Q: The target is 2-amino-4-hydroxy-6-hydroxymethyldihydropteridine pyrophosphokinase, from Gammaproteobacteria.

Target sequence: MNRAHIGLGANLGDPPAQIRVALTALGALGRVLAVSPFYRTPPMGPADQPDFCNAVAIVQSELSPQALMQALLDIERAAGRVRGAKWGPRVLDLDLLHVDGVELMTPELTLPHPGIADRSFVLKPWADIAPTAVVPGVGCIGDLASKLGAVDITLW

Starting minibinder: QRIRFTEADLREVRERSRNLLAIYLDGFEEPEVFAFQVAEYIVRLEFFSPDRVRVRIYRDGEEER

Here is the predicted structure of the unmutated complex.
């Protein structure tokens, strides 16, 4: 039984609806225990992209961490690659952030996710639902979020 | 347990709860659980239907038994 922390993001079409569809798909992998509020975050990099909708969810599953990662990739593929553009913007991003009690470093999967500390759009919603989570090699999620300062992130 | 929200904390709880209710009503068709932190507490909204929501509040790190 694995408790997985999953980052969700979407910036095309109806982003909250894309997050909702993703949450339904996560329910097929196990039980969605909690979902953070949805946040509007500005796009990074080149202008002319819509704002992102970001959230974090906690899912309890019998799948191994590797099987969870593959399932997330499959969900992204089903959502993101159907509408004609070879390399268009992503409709849905799913990140396996952490699995309680699990540390892995393999070519296919690194847990905890290596980019957590640098991503305000992950830390803010994550701190809402798991502020006392201590993530190996990263720290306490609530503490990291409290150090973000002024960020351009609002409730959707 | 004793829950100590300031007036500002209560305003934040109300604002976030109203926002999450709107999100739930906009497209969720099944029960869903949302959670967010205010001060040292986790506010957990358990939506069973548009008309039935259970609110649980507990100190962060101390889940209900």

A: All structures and outcomes here are computer predictions, untested by experiment.

Q: The binder's helical Asp26 grazes target Arg20. Does Asp26Ala make predicted binding less effective?

A: Yes, less effective, with no reliable pose. Losing a negative charge near the arginine may matter in this sequence. The starting design remains the baseline.

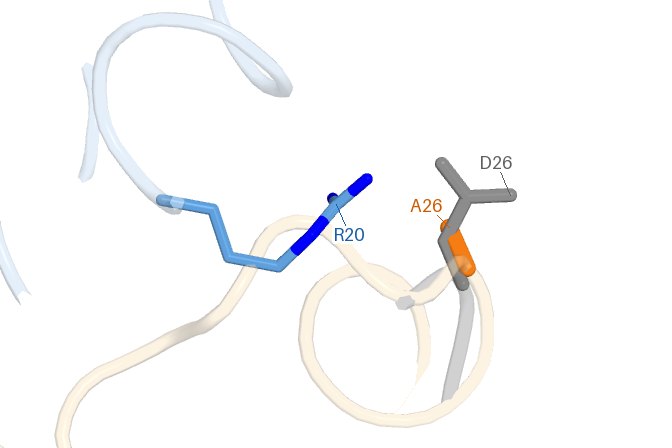
Asp26Ala overlaid on the baseline pose near target Arg20, with the old side chain gray, the new orange and target residues blue. The close-ups each come from a single predicted structure, whose polar contacts are dashed; the description keeps to bonds found in a majority of the models.

Q: Binder Arg16 hydrogen-bonds to target Tyr39 and salt-bridges to Asp128, Phe36 rests against target Pro37 and Asp128, and Glu63 has no steady contact. What is the predicted effect of Arg16Lys/Phe36Asp/Glu63Met?

A: Negative, and the pose is uncertain. Placing an aspartate beside target Asp128 could cause repulsion, though no substitution is isolated.

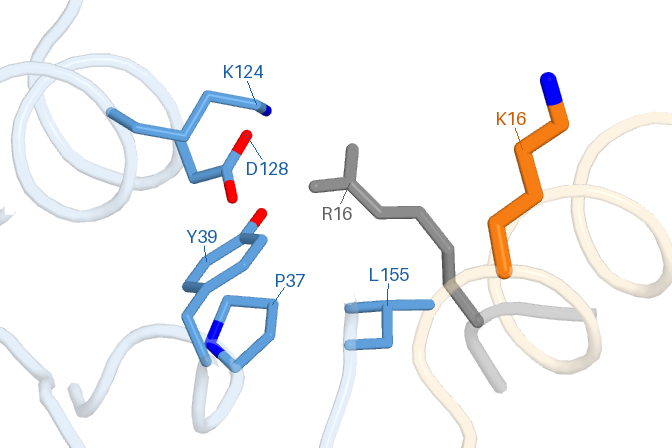
Arg16Lys overlaid on the baseline pose near target Tyr39, Lys124 and Asp128.

Q: Binder Phe28 lies against target Arg20 and Leu23, and Arg44 hydrogen-bonds to target Leu33's backbone. Would Phe28Tyr/Phe36Asn/Arg44Phe be expected to beat the baseline?

A: Probably not; it falls short and finds no dependable placement. Removing both the Phe36 ring and Arg44's hydrogen-bond donors may contribute.

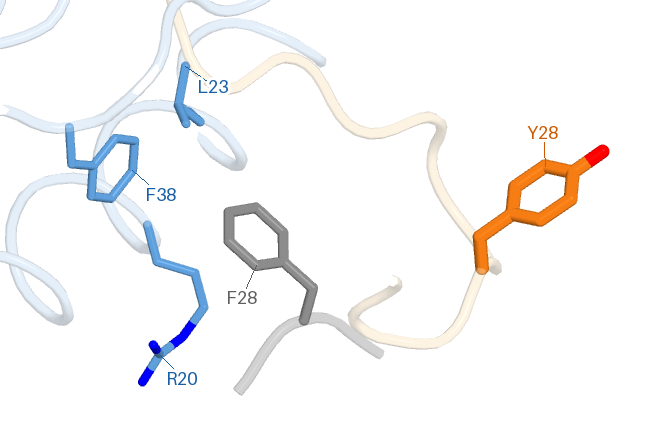
Phe28Tyr overlaid on the baseline pose near target Arg20, Leu23 and Phe38.

Q: Does Phe28Asp alone, at that same loop contact, weaken or strengthen the modelled grip?

A: It weakens it, leaving the pose unresolved. A short carboxylate probably cannot cover target Leu23 and the stem of Arg20 as phenylalanine does.

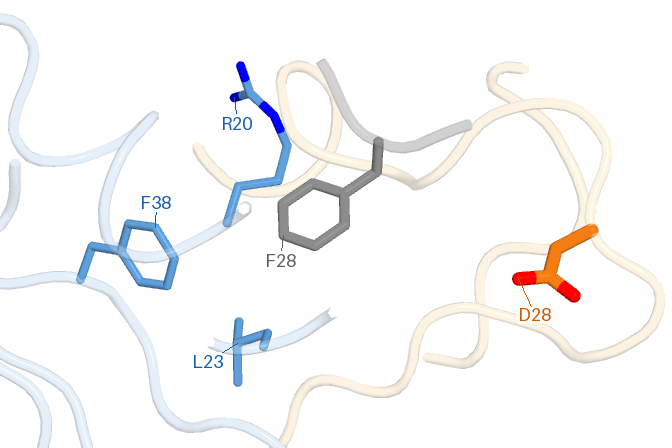
Phe28Asp overlaid on the baseline pose near target Arg20 and Leu23.

Q: Binder Arg16 also sits near the like-charged target Lys124, Asn19 brushes target Leu155 and Trp156, and Glu30 has no steady contact. Would Arg16Lys/Asn19Gln/Glu30Asn make predicted binding worse or better?

A: Better, and this becomes the baseline. Lys16 gives up target Tyr39, keeps the salt bridge and meets Pro37 and Leu155. Gln19 hydrogen-bonds to target Phe38's backbone and nestles against Phe38 and Leu155, while binder Ile23 gains target Arg20. Glutamine's extra reach may help, but the credit is shared.

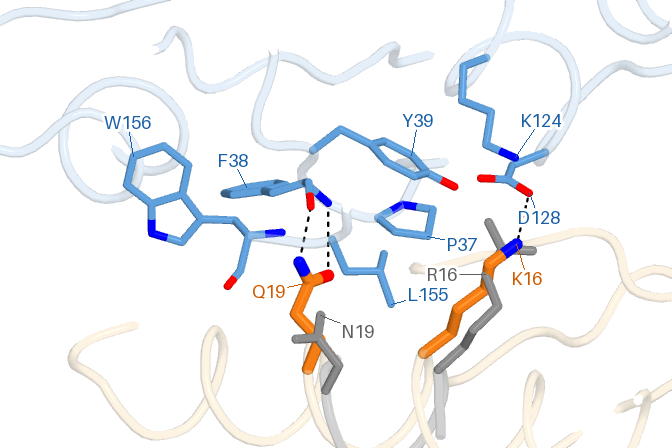
Arg16Lys/Asn19Gln near target Pro37, Phe38, Asp128 and Leu155.

Q: Binder Glu32 has no lasting contact, while Phe36 and Arg44 retain theirs. Could Glu32Ser/Phe36Met/Arg44Gln tighten the predicted hold?

A: No, it is far looser, with no trustworthy pose. Flexible methionine may be a poor stand-in for a flat ring against target Pro37, but the other changes could be responsible.

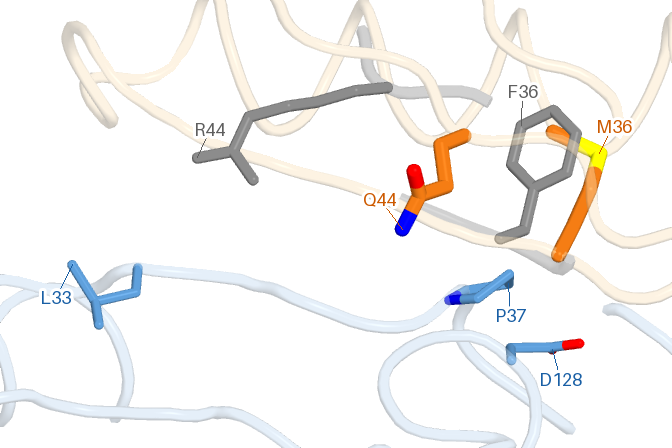
Phe36Met/Arg44Gln near target Leu33, Pro37 and Asp128.

Q: Binder Phe34 leans on target Val35, and Asp60 touches target Pro131 and hydrogen-bonds to Thr132. Does Phe34Tyr/Asp60Gln make modelled binding less effective?

A: Yes, and the placement becomes uncertain. Either the added hydroxyl or the longer side chain at 60 might fit poorly.

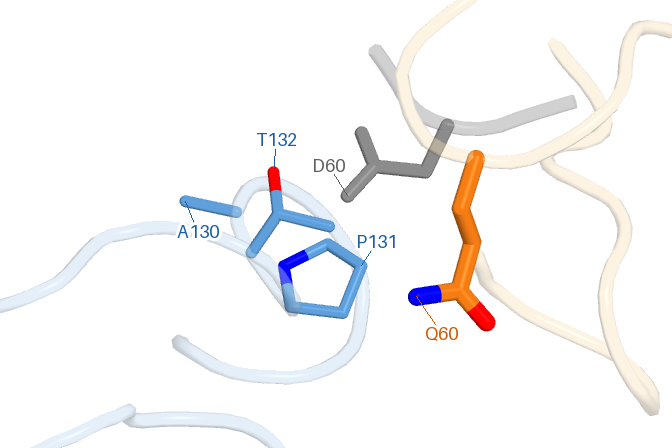
Asp60Gln near target Pro131 and Thr132.

Q: Binder Ile23 contacts target Arg20 and Phe38, and Phe28 contacts that arginine too. What is the predicted effect of Ile23Tyr/Phe28Arg?

A: Negative, with no clear pose. Tyrosine may crowd the helix contact, and the new arginine could repel target Arg20.

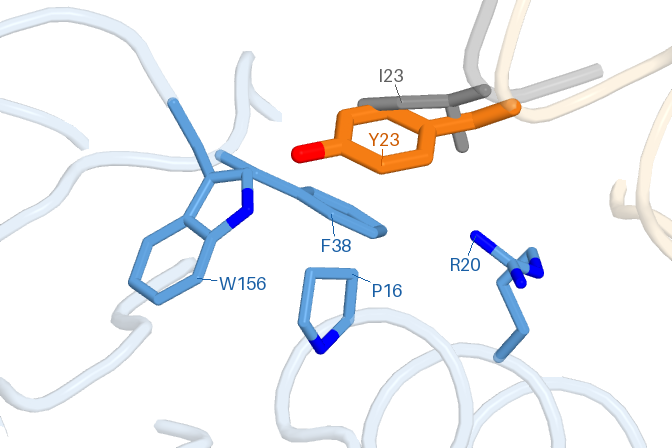
Ile23Tyr near target Arg20 and Phe38.

Q: Binder Glu46, on the second strand, has no steady target contact. Would Glu46Val be expected to beat the baseline?

A: Probably not; it falls short and lacks a reliable pose. The contacts do not explain why.

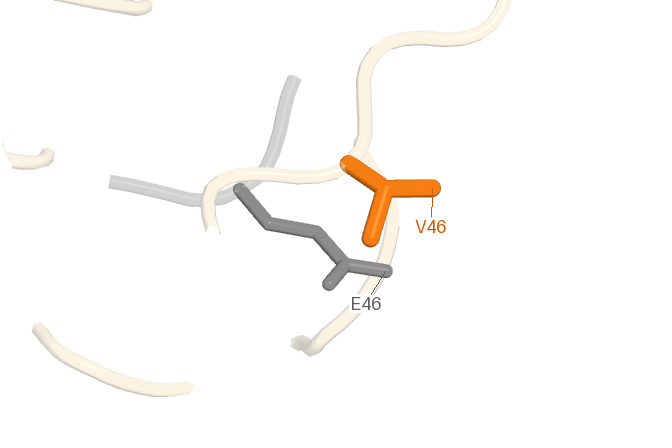
Glu46Val, with no target residue close enough to draw.

Q: Binder Asp26 still only grazes target Arg20. On this baseline, does Asp26Ala weaken or strengthen the predicted grip?

A: It strengthens it and is carried forward. Ala26 settles against target Arg20, plausibly because a small, helix-friendly residue fits there. The same substitution lost in the first round, so its value appears to depend on the surrounding sequence.

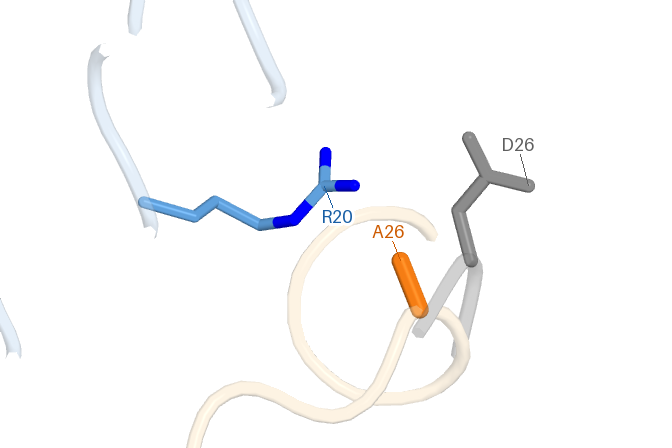
Ala26 replacing binder Asp26 beside target Arg20.

Q: Binder Ala35 pairs backbone to backbone with target Val35. Would Ala35Ser make modelled binding worse or better?

A: Far worse, with no settled pose. Serine has the same backbone groups, so the trouble may be a hydroxyl in a snug, nonpolar spot.

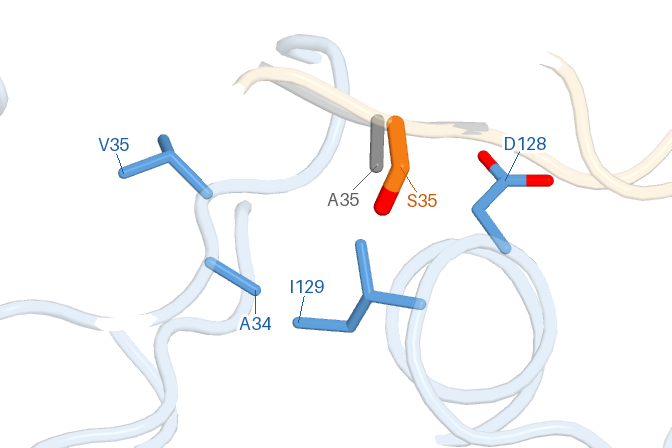
Ala35Ser near target Val35 and Ile129.

Q: Binder Asp60 now just rests on target Pro131 and Thr132. Could Asp60Pro tighten the predicted hold?

A: No, it loosens. Pro60 keeps both contacts, but binder Val33 loses its packing on target Val35, and Arg44 its hydrogen bond to target Leu33. A stiffer loop may shift the sheet in this background.

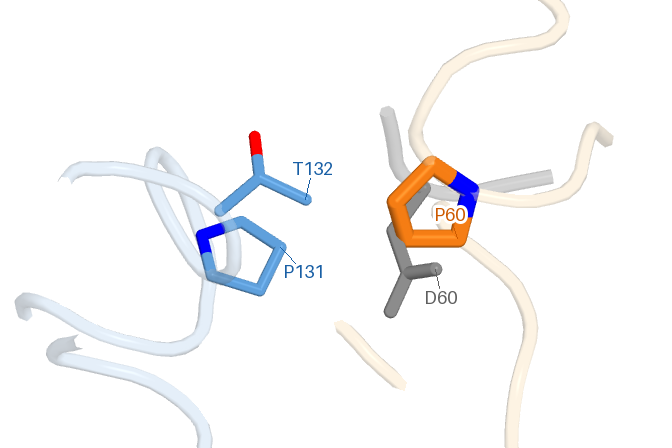
Asp60Pro near target Pro131 and Thr132.

Q: Binder Phe36 still covers target Pro37 and Asp128, and Arg44 reaches target Leu33's backbone. Does Phe36Arg/Arg44Glu make predicted binding less effective?

A: Yes, much less, and no dependable pose emerges. Glutamate cannot donate that hydrogen bond, and arginine may not replace the ring's packing, even with target Asp128 nearby.

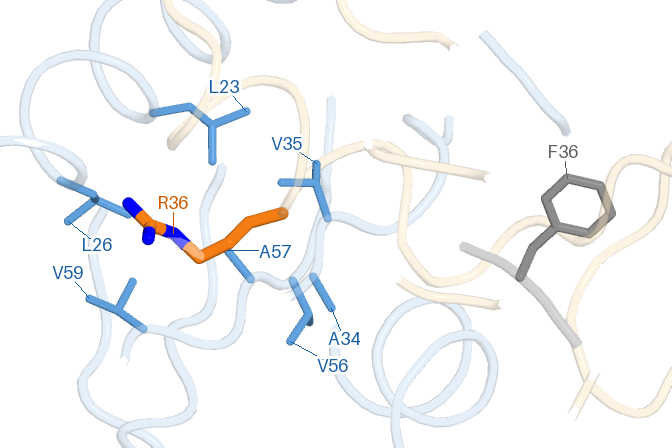
Phe36Arg overlaid on the baseline pose, with target Leu23, Ala34 and Val35 among the residues drawn.

Q: Binder Ala22 has no steady contact, and Glu29 skims target Thr24. What is the predicted effect of Ala22Arg/Glu29Gly?

A: Strongly positive, giving a new baseline. Arg22 only brushes target Trp156, and Gly29 makes no steady contact. Elsewhere, binder Pro31 gains target Leu23 and Val35, and Ala35 gains target Ile129. Lys16's salt bridge goes, as does the packing of Phe28 on target Leu23 and Val33 on target Val35. Glycine may let the loop reseat, though neither substitution is tested alone.

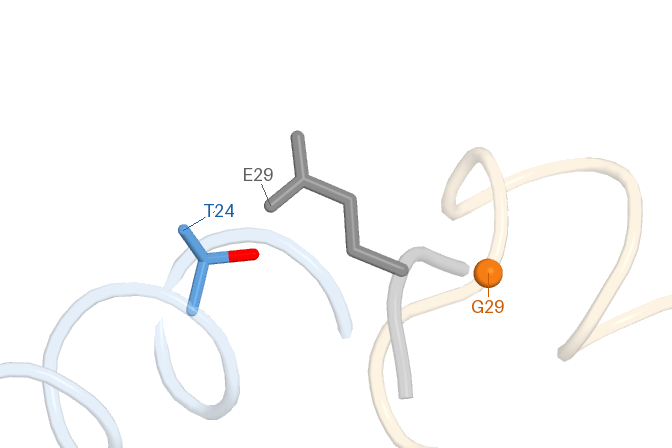
Glu29Gly near target Thr24.

Q: Binder Gln19 hydrogen-bonds to target Phe38's backbone and touches Phe38 and Leu155. Would Gln19Met be expected to beat the baseline?

A: Probably not; it falls far short, with an uncertain pose. Methionine is similar in length but lacks the amide, which suggests packing alone is insufficient.

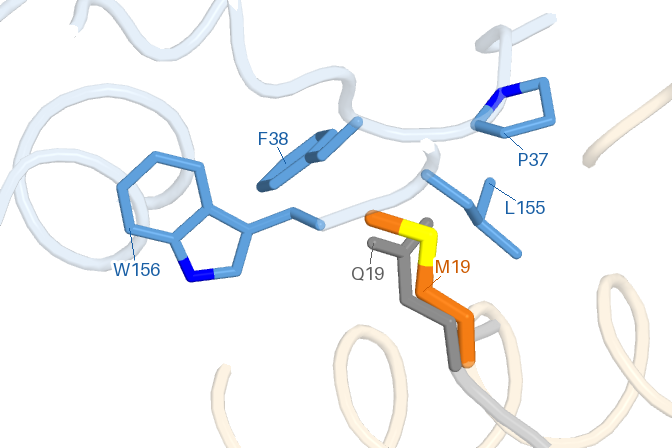
Gln19Met near target Phe38 and Leu155.

Q: Binder Leu20 sits on target Pro37, Pro31 on target Leu23 and Val35, and Phe34 on that valine too. Does Leu20Met/Pro31Lys/Phe34Ile weaken or strengthen the modelled grip?

A: It weakens it greatly, leaving no credible pose. Three nonpolar contacts change together, so the cause is unclear.

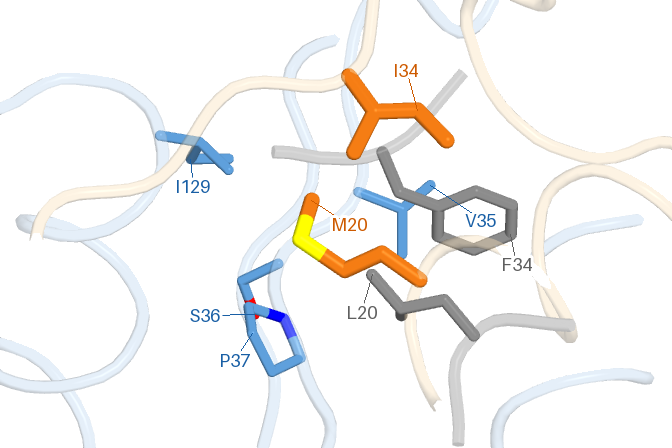
Leu20Met/Phe34Ile near target Val35 and Pro37.

Q: At the binder's contact with target Phe38 and Leu155, would Gln19His make predicted binding worse or better?

A: Far worse. Yet His19 keeps the backbone hydrogen bond and adds target Pro37 and Trp156, so the contacts do not explain the loss. Taken with methionine, this suggests the site needs glutamine's shape as well as its polarity.

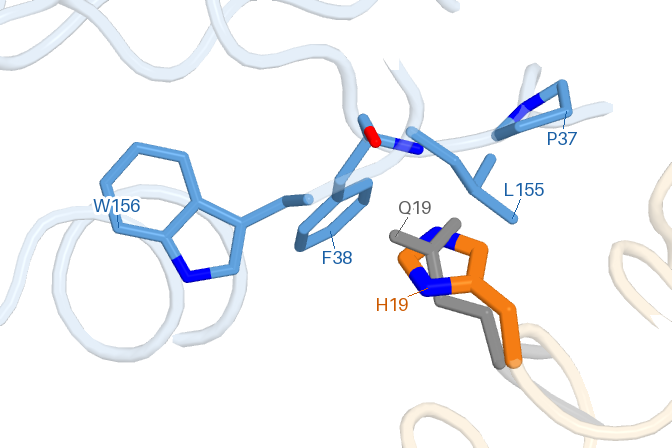
Gln19His near target Pro37, Phe38, Leu155 and Trp156.

Q: Binder Asp60 now touches only target Pro131. Could Asp60Pro tighten the predicted hold on this baseline?

A: Yes, and it is kept. Pro60 meets the same target proline, so the contacts offer no explanation. Loop stiffening may suit the arrangement that follows Ala22Arg/Glu29Gly better than the earlier one.

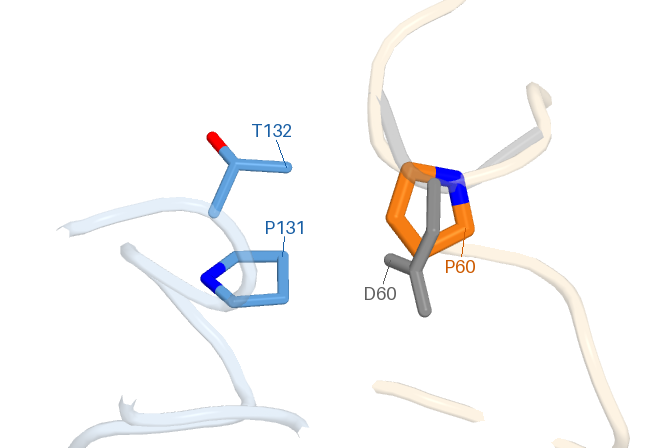
Pro60 replacing binder Asp60 near target Pro131 and Thr132.

Q: Binder Phe34 packs against target Val35, and Ala35 pairs with its backbone. Does Phe34Gly/Ala35Val make modelled binding less effective?

A: Yes, much less. Gly34 scarcely reaches target Val35, and binder Val33 loses target Leu33. The new valine keeps the pairing and touches target Ile129, and Lys16 gains target Tyr39. Losing the ring, or crowding at binder position 35, may outweigh those gains.

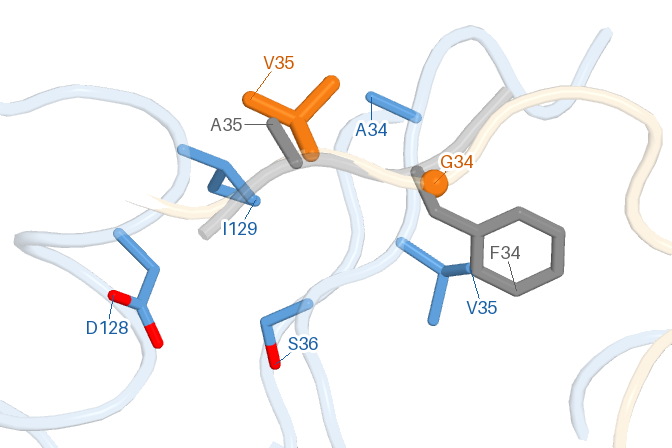
Phe34Gly/Ala35Val near target Val35 and Ile129.

Q: Which design is best overall?

A: The one carrying Arg16Lys/Asn19Gln/Ala22Arg/Asp26Ala/Glu29Gly/Glu30Asn/Asp60Pro. It is predicted to bind far better than the start, with a confidently modelled interface.

Final sequence: QRIRFTEADLREVREKSRQLLRIYLAGFGNPEVFAFQVAEYIVRLEFFSPDRVRVRIYRPGEEER

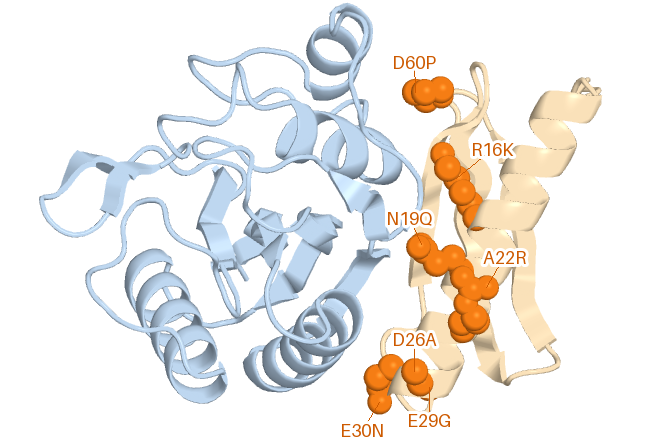
The final complex, with the target pale blue, the binder pale orange and side chains that differ from the start as orange spheres.

Q: What does this target want from a binder?

A: The predictions favor a strand that pairs with target Val35 through binder Val33 and Ala35, with alanine's small side chain at 35. Phenylalanines at binder 34 and 36 cover target Val35 and Pro37, though they are only ever replaced alongside other residues.

On the binder's helix, the favored design has Gln19 bonding to target Phe38's backbone, Lys16 and Leu20 against target Pro37, and nonpolar Ile23 and Ala26 against target Arg20. Binder Pro31 covers target Leu23 and Val35, while Ile42 and Pro60 meet target Pro131. Arg22 and Gly29 help as a pair.

The predictions argue against charge at binder 28 or 36, serine at 35, methionine or histidine at 19, and valine at 46. Alanine at 26 and proline at 60 are favored only in some backgrounds, so each needs judging within the whole sequence.